# Binding the Mixed-Charge Face of a PhoP Receiver Domain

Some protein surfaces offer a binder one broad greasy patch. This one does not. Arginine and lysine side chains sit among leucine, valine, phenylalanine and proline, with a few acidic residues close by. A binder has to bury hydrophobic surface here while giving the charged groups suitable partners, often with residues that are near neighbors.

The target is the alkaline phosphatase synthesis transcriptional regulatory protein PhoP from Planctomycetota, or one domain of it. PhoP proteins are response regulators, which are typically switched on by phosphorylation of an aspartate.

Target sequence: MEIKKILIAEDNPGLARVLAFKFKSCGYTPVSCADGQLAWDAFQADQFAAVVSDQEMPNMTGVELCQHVRSVNPDIPLFLVTGRQLELANTDAVASLDLSQIFAKPFSPGNVVKAVEAAIVKCGASA

The binder is a 64-residue minibinder built from helices. Each mutant below is compared with the parent, meaning the best design up to that point.

Starting binder: SPEYAKLSPEKRRAALRFERFARERRLGSPEAERDFVEFLTDLFKVFSPEEAYRLASEVLDRYA

In silico complex, binder last:
């Protein structure tokens, strides 16, 4: 069974729409949530191939969302997007999450989709 | 840029403003994210939604 849903947690509606457009144009089904709590609710209600989350969100940060996801799914590819990549990458919280990649802003939507595709393939091959 | 030469003046202005914003690589601060929303909104005033998203994605792919 091939899961095509990508969970996008991003409170900037312009960025969310650009990411969703790019994933959709590449054959995925994007599901966009404007904050981390909404994203966590959506994750629990459906099956996803990957999670792409902004770090800087109201109510629940991207790291907090990823911690919730890892509590129930150790293998799903997880991605963060942040304006503070180097500072975030050096935290203990991030080290424990087994993130596939952290992207700095600004980012190429095409490069994000390529990284997500590669991680989904690697995850399936390793399973 | 040659790809914008056939656009109406209003569409060309909006596209060039967004391209300049992307080249400056400021996205990641609160001020820059507000500007991104403003410039993206300007694209929607003159482009269809699909055209606006395609243009924004292509520009970010090129300069980010």
């Amino acid at each position: 069974m091939e899961i095509k849903k990508i969970l996008i947690a991003e409170d900037n509606p312009g960025l969310a729409r650009v990411l969703a457009f790019k994933f959709k144009s590449c054959g995925y089904t994007p599901v966009s949530c404007a904050d981390g709590q909404l994203a966590w609710d959506a994750f629990q209600a459906d099956q996803f191939a990957a999670v792409v989350s902004d770090q800087e969100m109201p109510n629940m940060t991207g790291v907090e969302l990823c911690q919730h996801v890892r509590s129930v799914n150790p293998d799903i590819p997880l991605f963060l997007v942040t304006g503070r990549q180097l500072e975030l990458a050096n935290t203990d919280a991030v080290a424990s999450l087994d993130l596939s990649q952290i992207f700095a802003k600004p980012f190429s939507p095409g490069n994000v989709v390529k990284a997500v595709e590669a991680a989904i393939v690697k995850c399936g091959a390793s399973a | 840029s040659p790809e914008y030469a056939k656009l109406s003046p209003e569409k060309r202005r909006a596209a060039l403003r967004f391209e300049r914003f992307a080249r400056e690589r400021r996205l990641g601060s609160p001020e820059a994210e507000r500007d991104f929303v403003e410039f993206l909104t300007d694209l929607f005033k003159v482009f269809s939604p699909e055209e606006a998203y395609r243009l924004a994605s292509e520009v970010l792919d090129r300069y980010a």

Every structure and binding effect described here was computed, not measured in a laboratory.

## Helix 3 and the loop leading into it

The first replacement was Val37Lys, on binder helix 3. The parent had no reliable predicted pose, so what Val37 touched is unknown. The mutant is expected to help binding, and it became the new parent. In its model, Lys37 formed a salt bridge with target Asp11 and lay against target Asn12, although it also sat near the like-charged target Lys105. Lysine can pair with an acid and valine cannot, which probably contributed.

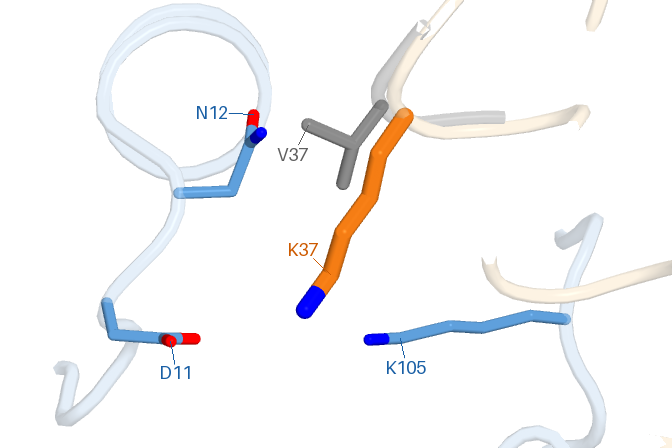
Val37Lys near target Asp11, Asn12 and Lys105, with the old side chain in gray, the new one in orange, the target in blue, and the old binder laid onto the new pose. Dashes in these pictures mark polar contacts in a single prediction; a bond that most other predictions lack is treated as absent in the text.

The next mutant combined Phe21Leu, Glu33Leu and Leu40Ile. In the parent, Phe21 on helix 2 packed against target Pro106. Glu33 on helix 3 paired with target Lys105, despite having target Asp54 and Glu56 nearby, and Leu40 rested on target Gly14 and Leu15. Together the replacements are expected to hurt, so the parent stayed. No dependable pose came back, and the harm can't be divided among the three, though leucine at 33 could not have kept the charge pairing.

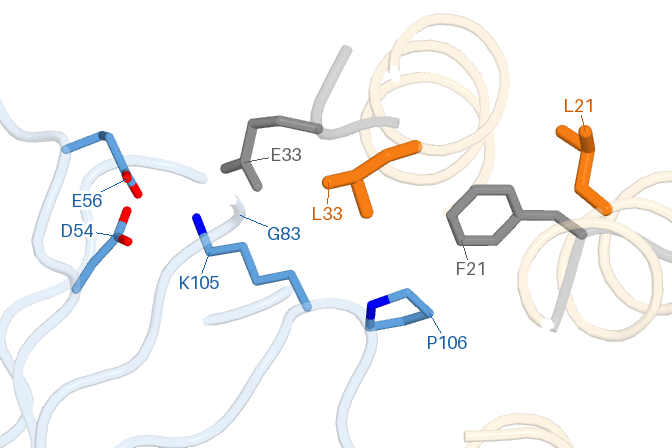
Glu33Leu and Phe21Leu near target Asp54, Glu56, Gly83, Lys105 and Pro106.

Phe36Gly came next, also on helix 3. Phe36 packed against target Leu15, Lys105 and Pro106. Its replacement is predicted to weaken binding, and the parent was kept. The new pose was unreliable, but glycine has no side chain to fill the space of an aromatic ring, a likely reason for the loss.

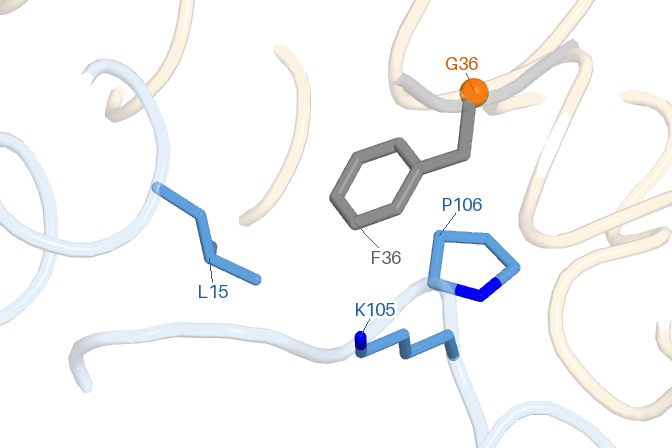
Phe36Gly near target Leu15, Lys105 and Pro106, with the mutant laid onto the earlier design's pose.

Ser29Val changed the loop before helix 3, where the backbone of Ser29 hydrogen-bonded with the backbone of target Gly83. This mutant, too, is expected to hurt, and it was set aside. Valine still has a backbone, and the model gave no trustworthy pose, so the contacts don't explain the result. Swapping a polar hydroxyl for hydrocarbon may have played a part.

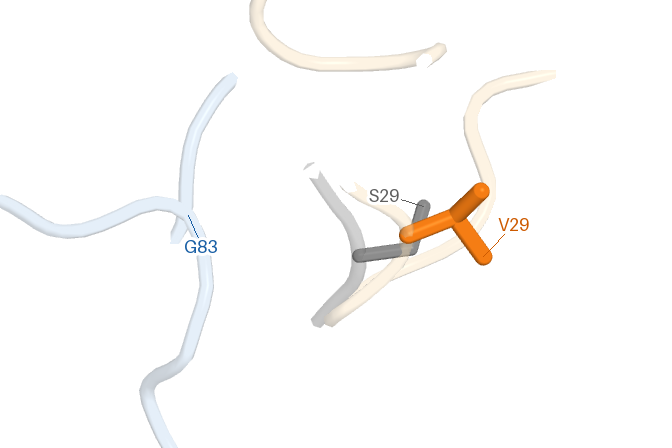
Ser29Val near target Gly83.

Another mutant paired Ser29Asn with Phe36Glu, altering that same loop position and the aromatic residue over target Leu15, Lys105 and Pro106. The pair is expected to hurt badly, and the parent remained. Again there was no clear pose. A charged side chain is a poor substitute for a ring against leucine and proline, but Ser29Asn changed at the same time, so the blame is shared.

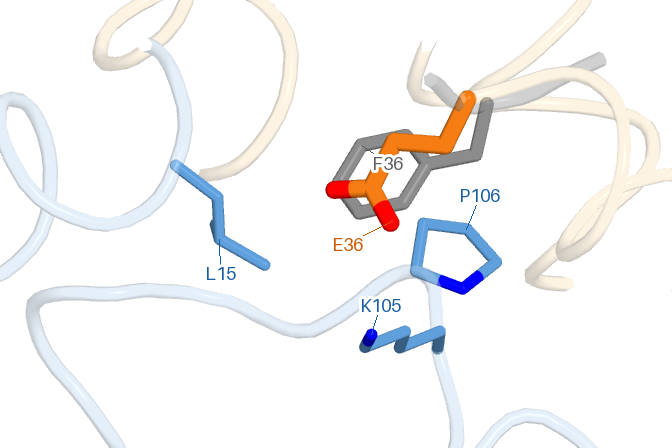
Phe36Glu near target Leu15, Lys105 and Pro106, with the mutant laid onto the earlier design's pose.

Arg26Phe, Leu40Asp and Leu60Phe were then tried together. Arg26, in the loop, made only slight contact with target Lys105 and Pro106. Leu40 sat on target Gly14 and Leu15, and Leu60 on helix 4 packed against target Pro109. The combination is predicted to bind less well than the parent, which was retained. Without a settled pose the cause stays open; a charged aspartate replacing leucine at 40 is one suspect among three.

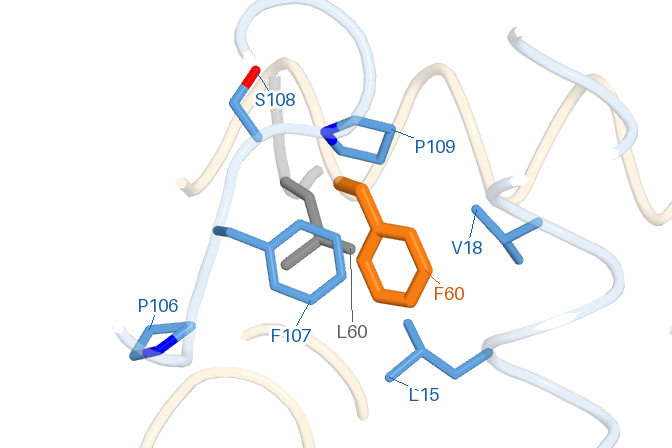
Leu60Phe near target Leu15, Val18, Pro106, Phe107, Ser108 and Pro109.

## Helix 4 beside target Arg17 and Phe21

Tyr53Glu moved attention to helix 4, where Tyr53 packed against target Val18. This replacement is expected to help greatly, and it was carried forward as the new parent. Glu53 formed a salt bridge with target Arg17 and packed against Arg17, Val18 and Phe21. Nearby, binder Arg54 and Ser57 gained contact with target Phe21, while Leu27 lost target Ala104. The simplest reading is that an acid suits target Arg17 better than a neutral tyrosine does.

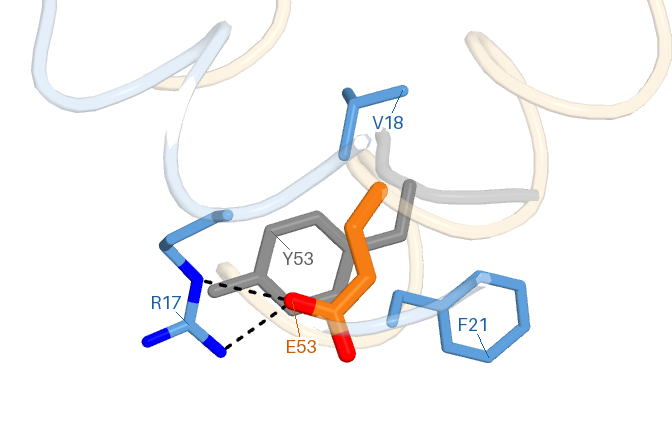
Tyr53Glu near target Arg17, Val18 and Phe21.

The following mutant carried Glu53Phe, Arg54Asp and Ala64Ser. It altered the partner of target Arg17, a neighbor lying on target Phe21, and a terminal residue packed against target Pro106 and Phe107. Binding is expected to suffer severely, and the parent stood. No reliable pose was available. Phenylalanine cannot form the salt bridge to Arg17, though the other two replacements may also have contributed.

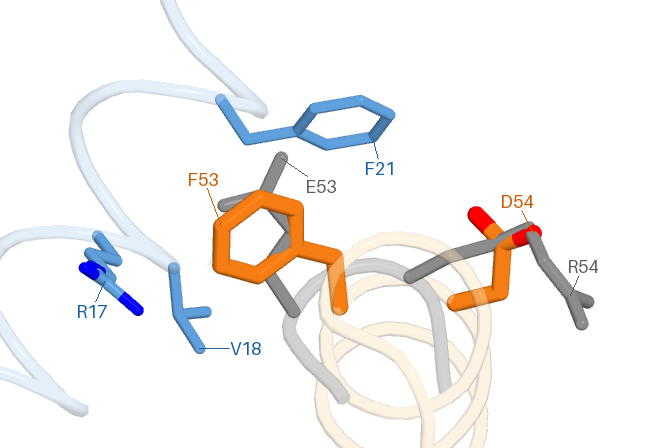
Glu53Phe and Arg54Asp near target Arg17, Val18 and Phe21.

Ser57Ile put a larger, greasier side chain on helix 4 where Ser57 had met target Phe21. The mutant is expected to hurt, so it was not kept. Yet Ile57 touched both Phe21 and Lys22 of the target. Binder Lys37 gained a hydrogen bond to the backbone of target Glu56, Thr41 one to target Asn12, and Phe44 packed on target Val18; Glu53 lost its contact with Val18. The contact list alone would not predict a loss. The added bulk may fit poorly.

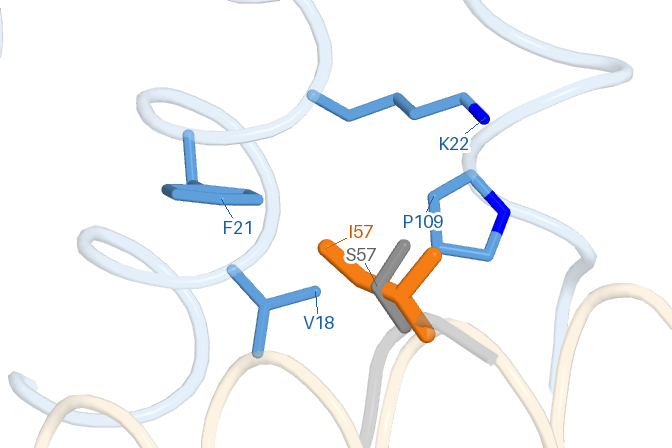
Ser57Ile near target Val18, Phe21, Lys22 and Pro109.

## Along helix 3 to helix 4

Leu40Val trimmed the helix 3 side chain lying on target Gly14 and Leu15. It is expected to make little difference, and the parent was kept. Val40 held both contacts, and binder Phe44 also reached target Val18. Valine is smaller but still hydrophobic, which may be why it was tolerated.

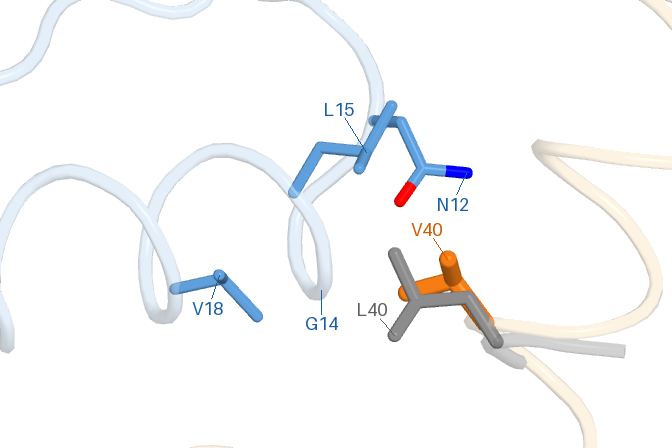
Leu40Val near target Asn12, Gly14, Leu15 and Val18.

Glu53Asp kept the negative charge facing target Arg17 but shortened the side chain by one carbon. It is predicted to hurt badly, leaving the parent in place. Asp53 still paired with Arg17 and touched Phe21, but lost Val18. Elsewhere, binder Phe36 lost target Lys105 and Pro106, and Lys37 was no longer close to Lys105. The shorter reach may matter: charge alone does not seem to be enough.

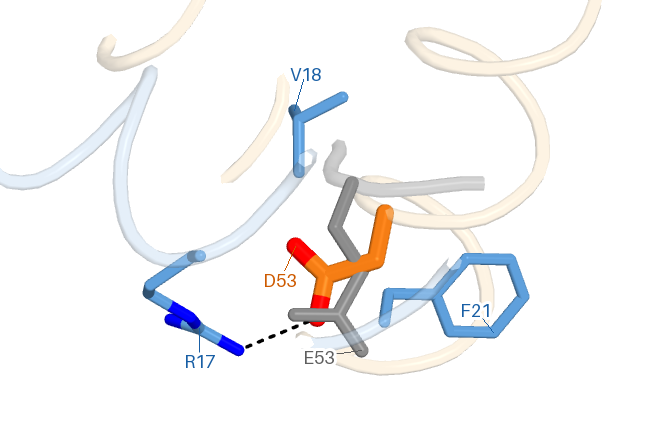
Glu53Asp near target Arg17, Val18 and Phe21.

Leu40Ile, Ser57Asp and Asp61His came as a group. Leu40 and Ser57 made the contacts already described, while Asp61 on helix 4 paired with target Lys22 and hydrogen-bonded to target Ser108 and to the backbone of Gly110. A large loss is expected, and the parent was retained. The pose was not dependable. Histidine lacks the negative charge that paired with Lys22, a plausible but unisolated cause.

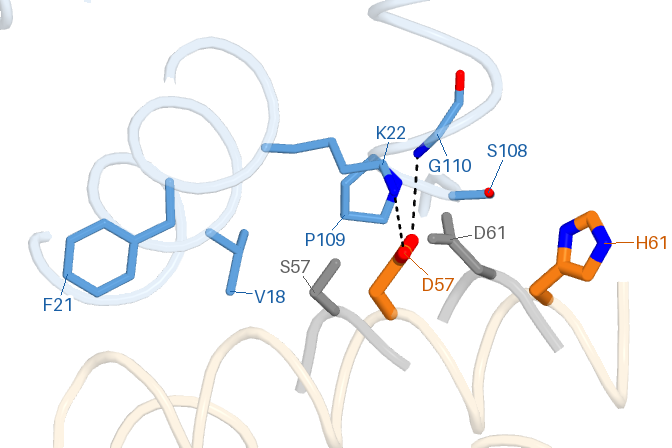
Ser57Asp and Asp61His near target Val18, Phe21, Lys22, Ser108, Pro109 and Gly110.

## The loop over target Lys105 and Pro106

Leu27Met altered a loop residue that only grazed target Lys105 and Pro106. No real change in binding is expected, so the parent stayed. Met27 packed more fully on the same two residues, but that closer contact brought no predicted gain.

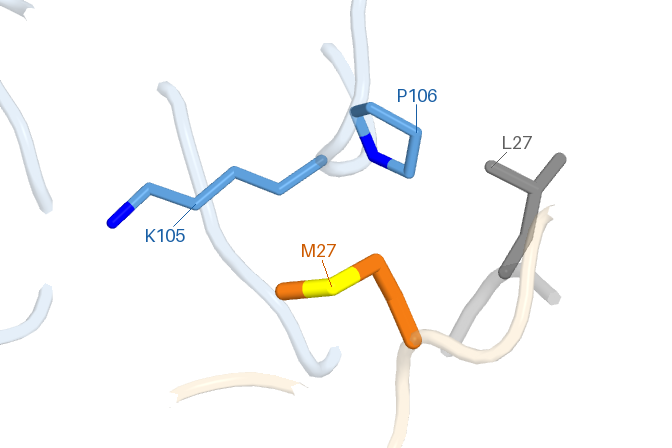
Leu27Met near target Lys105 and Pro106.

Leu27Phe was then combined with Arg54Glu, the latter on helix 4 against target Phe21. The outcome is predicted to be about level with the parent, which was kept. Phe27 packed on target Ala104, Lys105 and Pro106, and Glu54 still lay on Phe21. Opposing effects could be hidden in the pair.

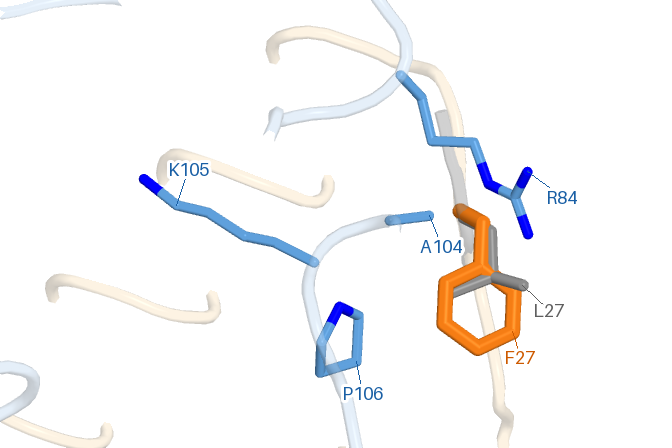
Leu27Phe near target Arg84, Ala104, Lys105 and Pro106.

Leu27Pro arrived with Ser57Ala, changing the same loop position and the residue over target Phe21. The mutant is expected to help, and both replacements passed into the new parent. Pro27 lightly touched target Ala104, Lys105 and Pro106, and Ala57 kept its contact with Phe21. Binder Arg25 gained target Pro106, while Phe36 lost Lys105. A small nonpolar residue at 57 may suit Phe21, but the benefit cannot be assigned to either replacement.

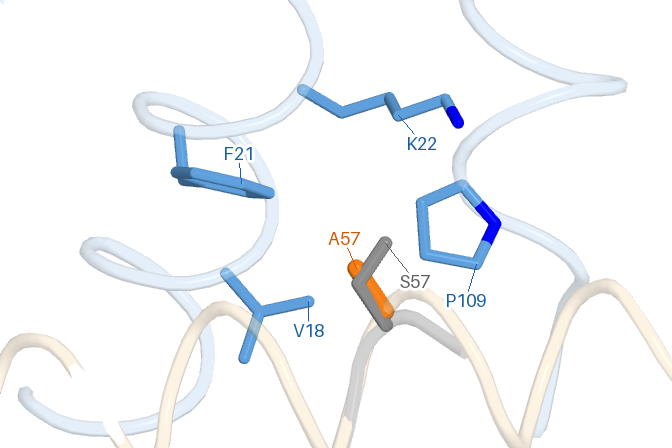
Ser57Ala near target Val18, Phe21, Lys22 and Pro109.

Ser29Thr returned to the loop beside target Gly83, which Ser29 now met only lightly. It is expected to leave binding essentially unchanged, and the parent was kept. Thr29 made the same light contact. Threonine retains a hydroxyl, which may explain why it was tolerated.

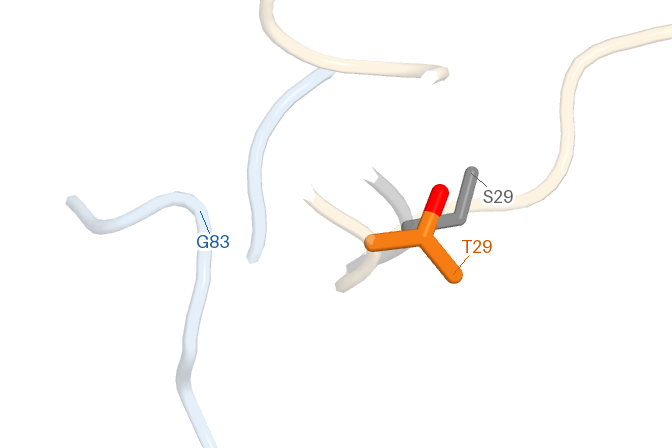
Ser29Thr near target Gly83.

## Acidic positions and the surrounding loop

Glu33Arg, Glu53Lys and Arg54Gln were tested together. The two glutamates had paired with target Lys105 and Arg17, and Arg54 lay on target Phe21. This mutant is expected to hurt badly, and the parent remained. There was no trustworthy pose, but placing positive charges where acids had met basic target residues probably causes repulsion.

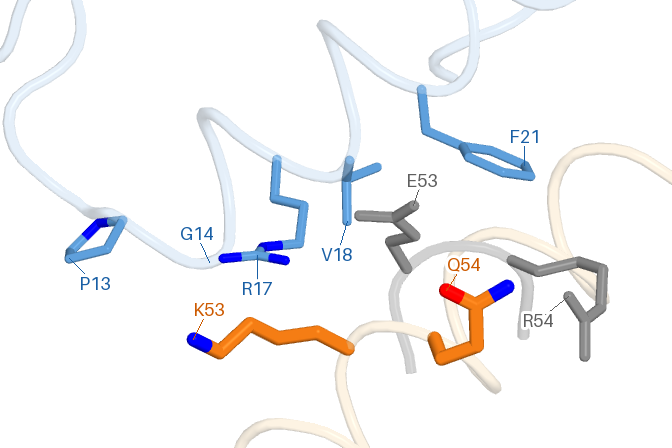
Glu53Lys and Arg54Gln near target Pro13, Gly14, Arg17, Val18 and Phe21.

The next combination was Pro27Ser, Glu33Arg and Glu53Pro, covering the loop and both acidic positions. Binding is again predicted to drop sharply, and the parent was kept. Ser27 lightly touched target Ala104 and Lys105. Arg33 packed on target Gly83 and hydrogen-bonded to its backbone, but lay near the like-charged Arg84. Pro53 touched Arg17 and Phe21 without a salt bridge. Binder Phe36, Phe44 and Ala64 gained contacts with target Lys105, Val18 and Phe107, while Gly28 lost a backbone hydrogen bond with Lys105 and Pro49 lost Arg17. Losing both acidic pairings is the likeliest common thread.

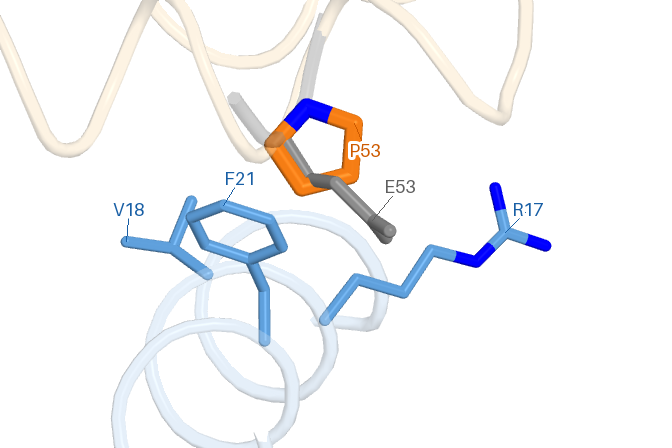
Glu53Pro near target Arg17, Val18 and Phe21.

Arg25Ala, Thr41Asn and Val59Ile formed another mutant. Arg25, in the loop, packed on target Pro106; Thr41 on helix 3 and Val59 on helix 4 had no steady target contact. The trio is expected to help, and all three replacements were carried forward. Ala25 still packed on Pro106, and binder Phe36 and Ala64 gained target Lys105 and Pro106 respectively, while Glu33 came near the like-charged Asp54. These shifts don't show which replacement mattered.

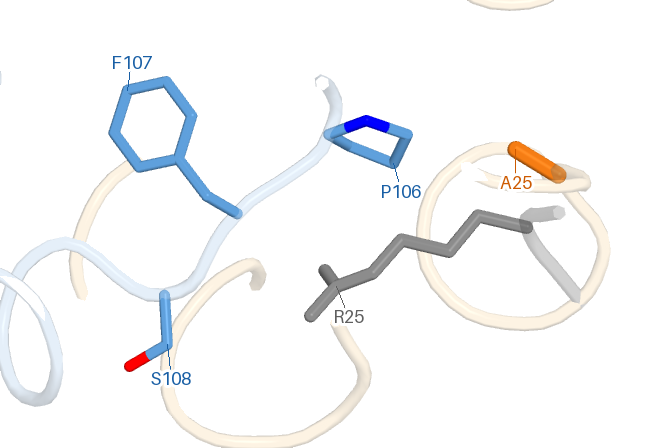
Arg25Ala near target Pro106, Phe107 and Ser108.

That mutant is the best design overall, and it is predicted to bind far better than the starting one.

Best binder: SPEYAKLSPEKRRAALRFERFAREARPGSPEAERDFKEFLNDLFKVFSPEEAERLAAEILDRYA

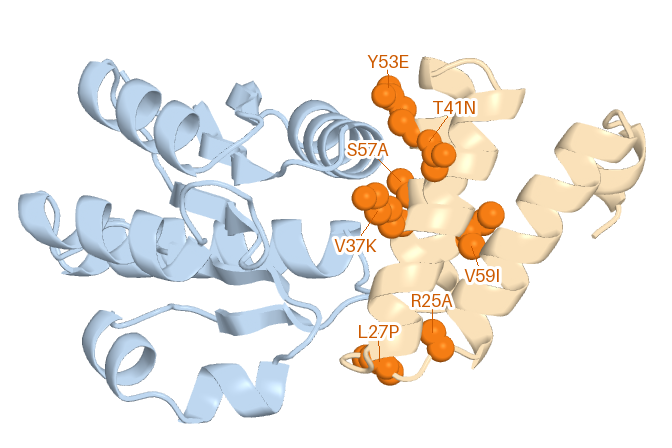
The whole final complex, with the target in pale blue, the binder in pale orange, and the side chains that differ from the start as orange spheres.

## What this target wants from a binder

The predictions favor glutamate at binder position 53, facing target Arg17, Val18 and Phe21. Tyrosine was much weaker, and even aspartate, tried alone, fell far short. Position 33 appears to want an acid for target Lys105, though leucine and arginine were tested there only alongside other changes. Asp61, which meets target Lys22, looks worth keeping, with the same caution. Lysine at 37 is favored near target Asp11.

Between those charges, the hydrophobic contacts need matching shapes. Phenylalanine at 36 suits target Leu15, Lys105 and Pro106, and removing its side chain is expected to hurt. Position 40 accepts leucine or valine. Position 57, over target Phe21, seems to favor a small residue: isoleucine alone was worse, while alanine appeared in an improved pair.

The loop is more forgiving in places. Position 27 tolerated methionine, and position 29 accepted threonine but not valine. The clearest things to avoid are losing the acid opposite Arg17, hollowing out position 36, and adding bulk at 57. More contacts did not always mean stronger predicted binding.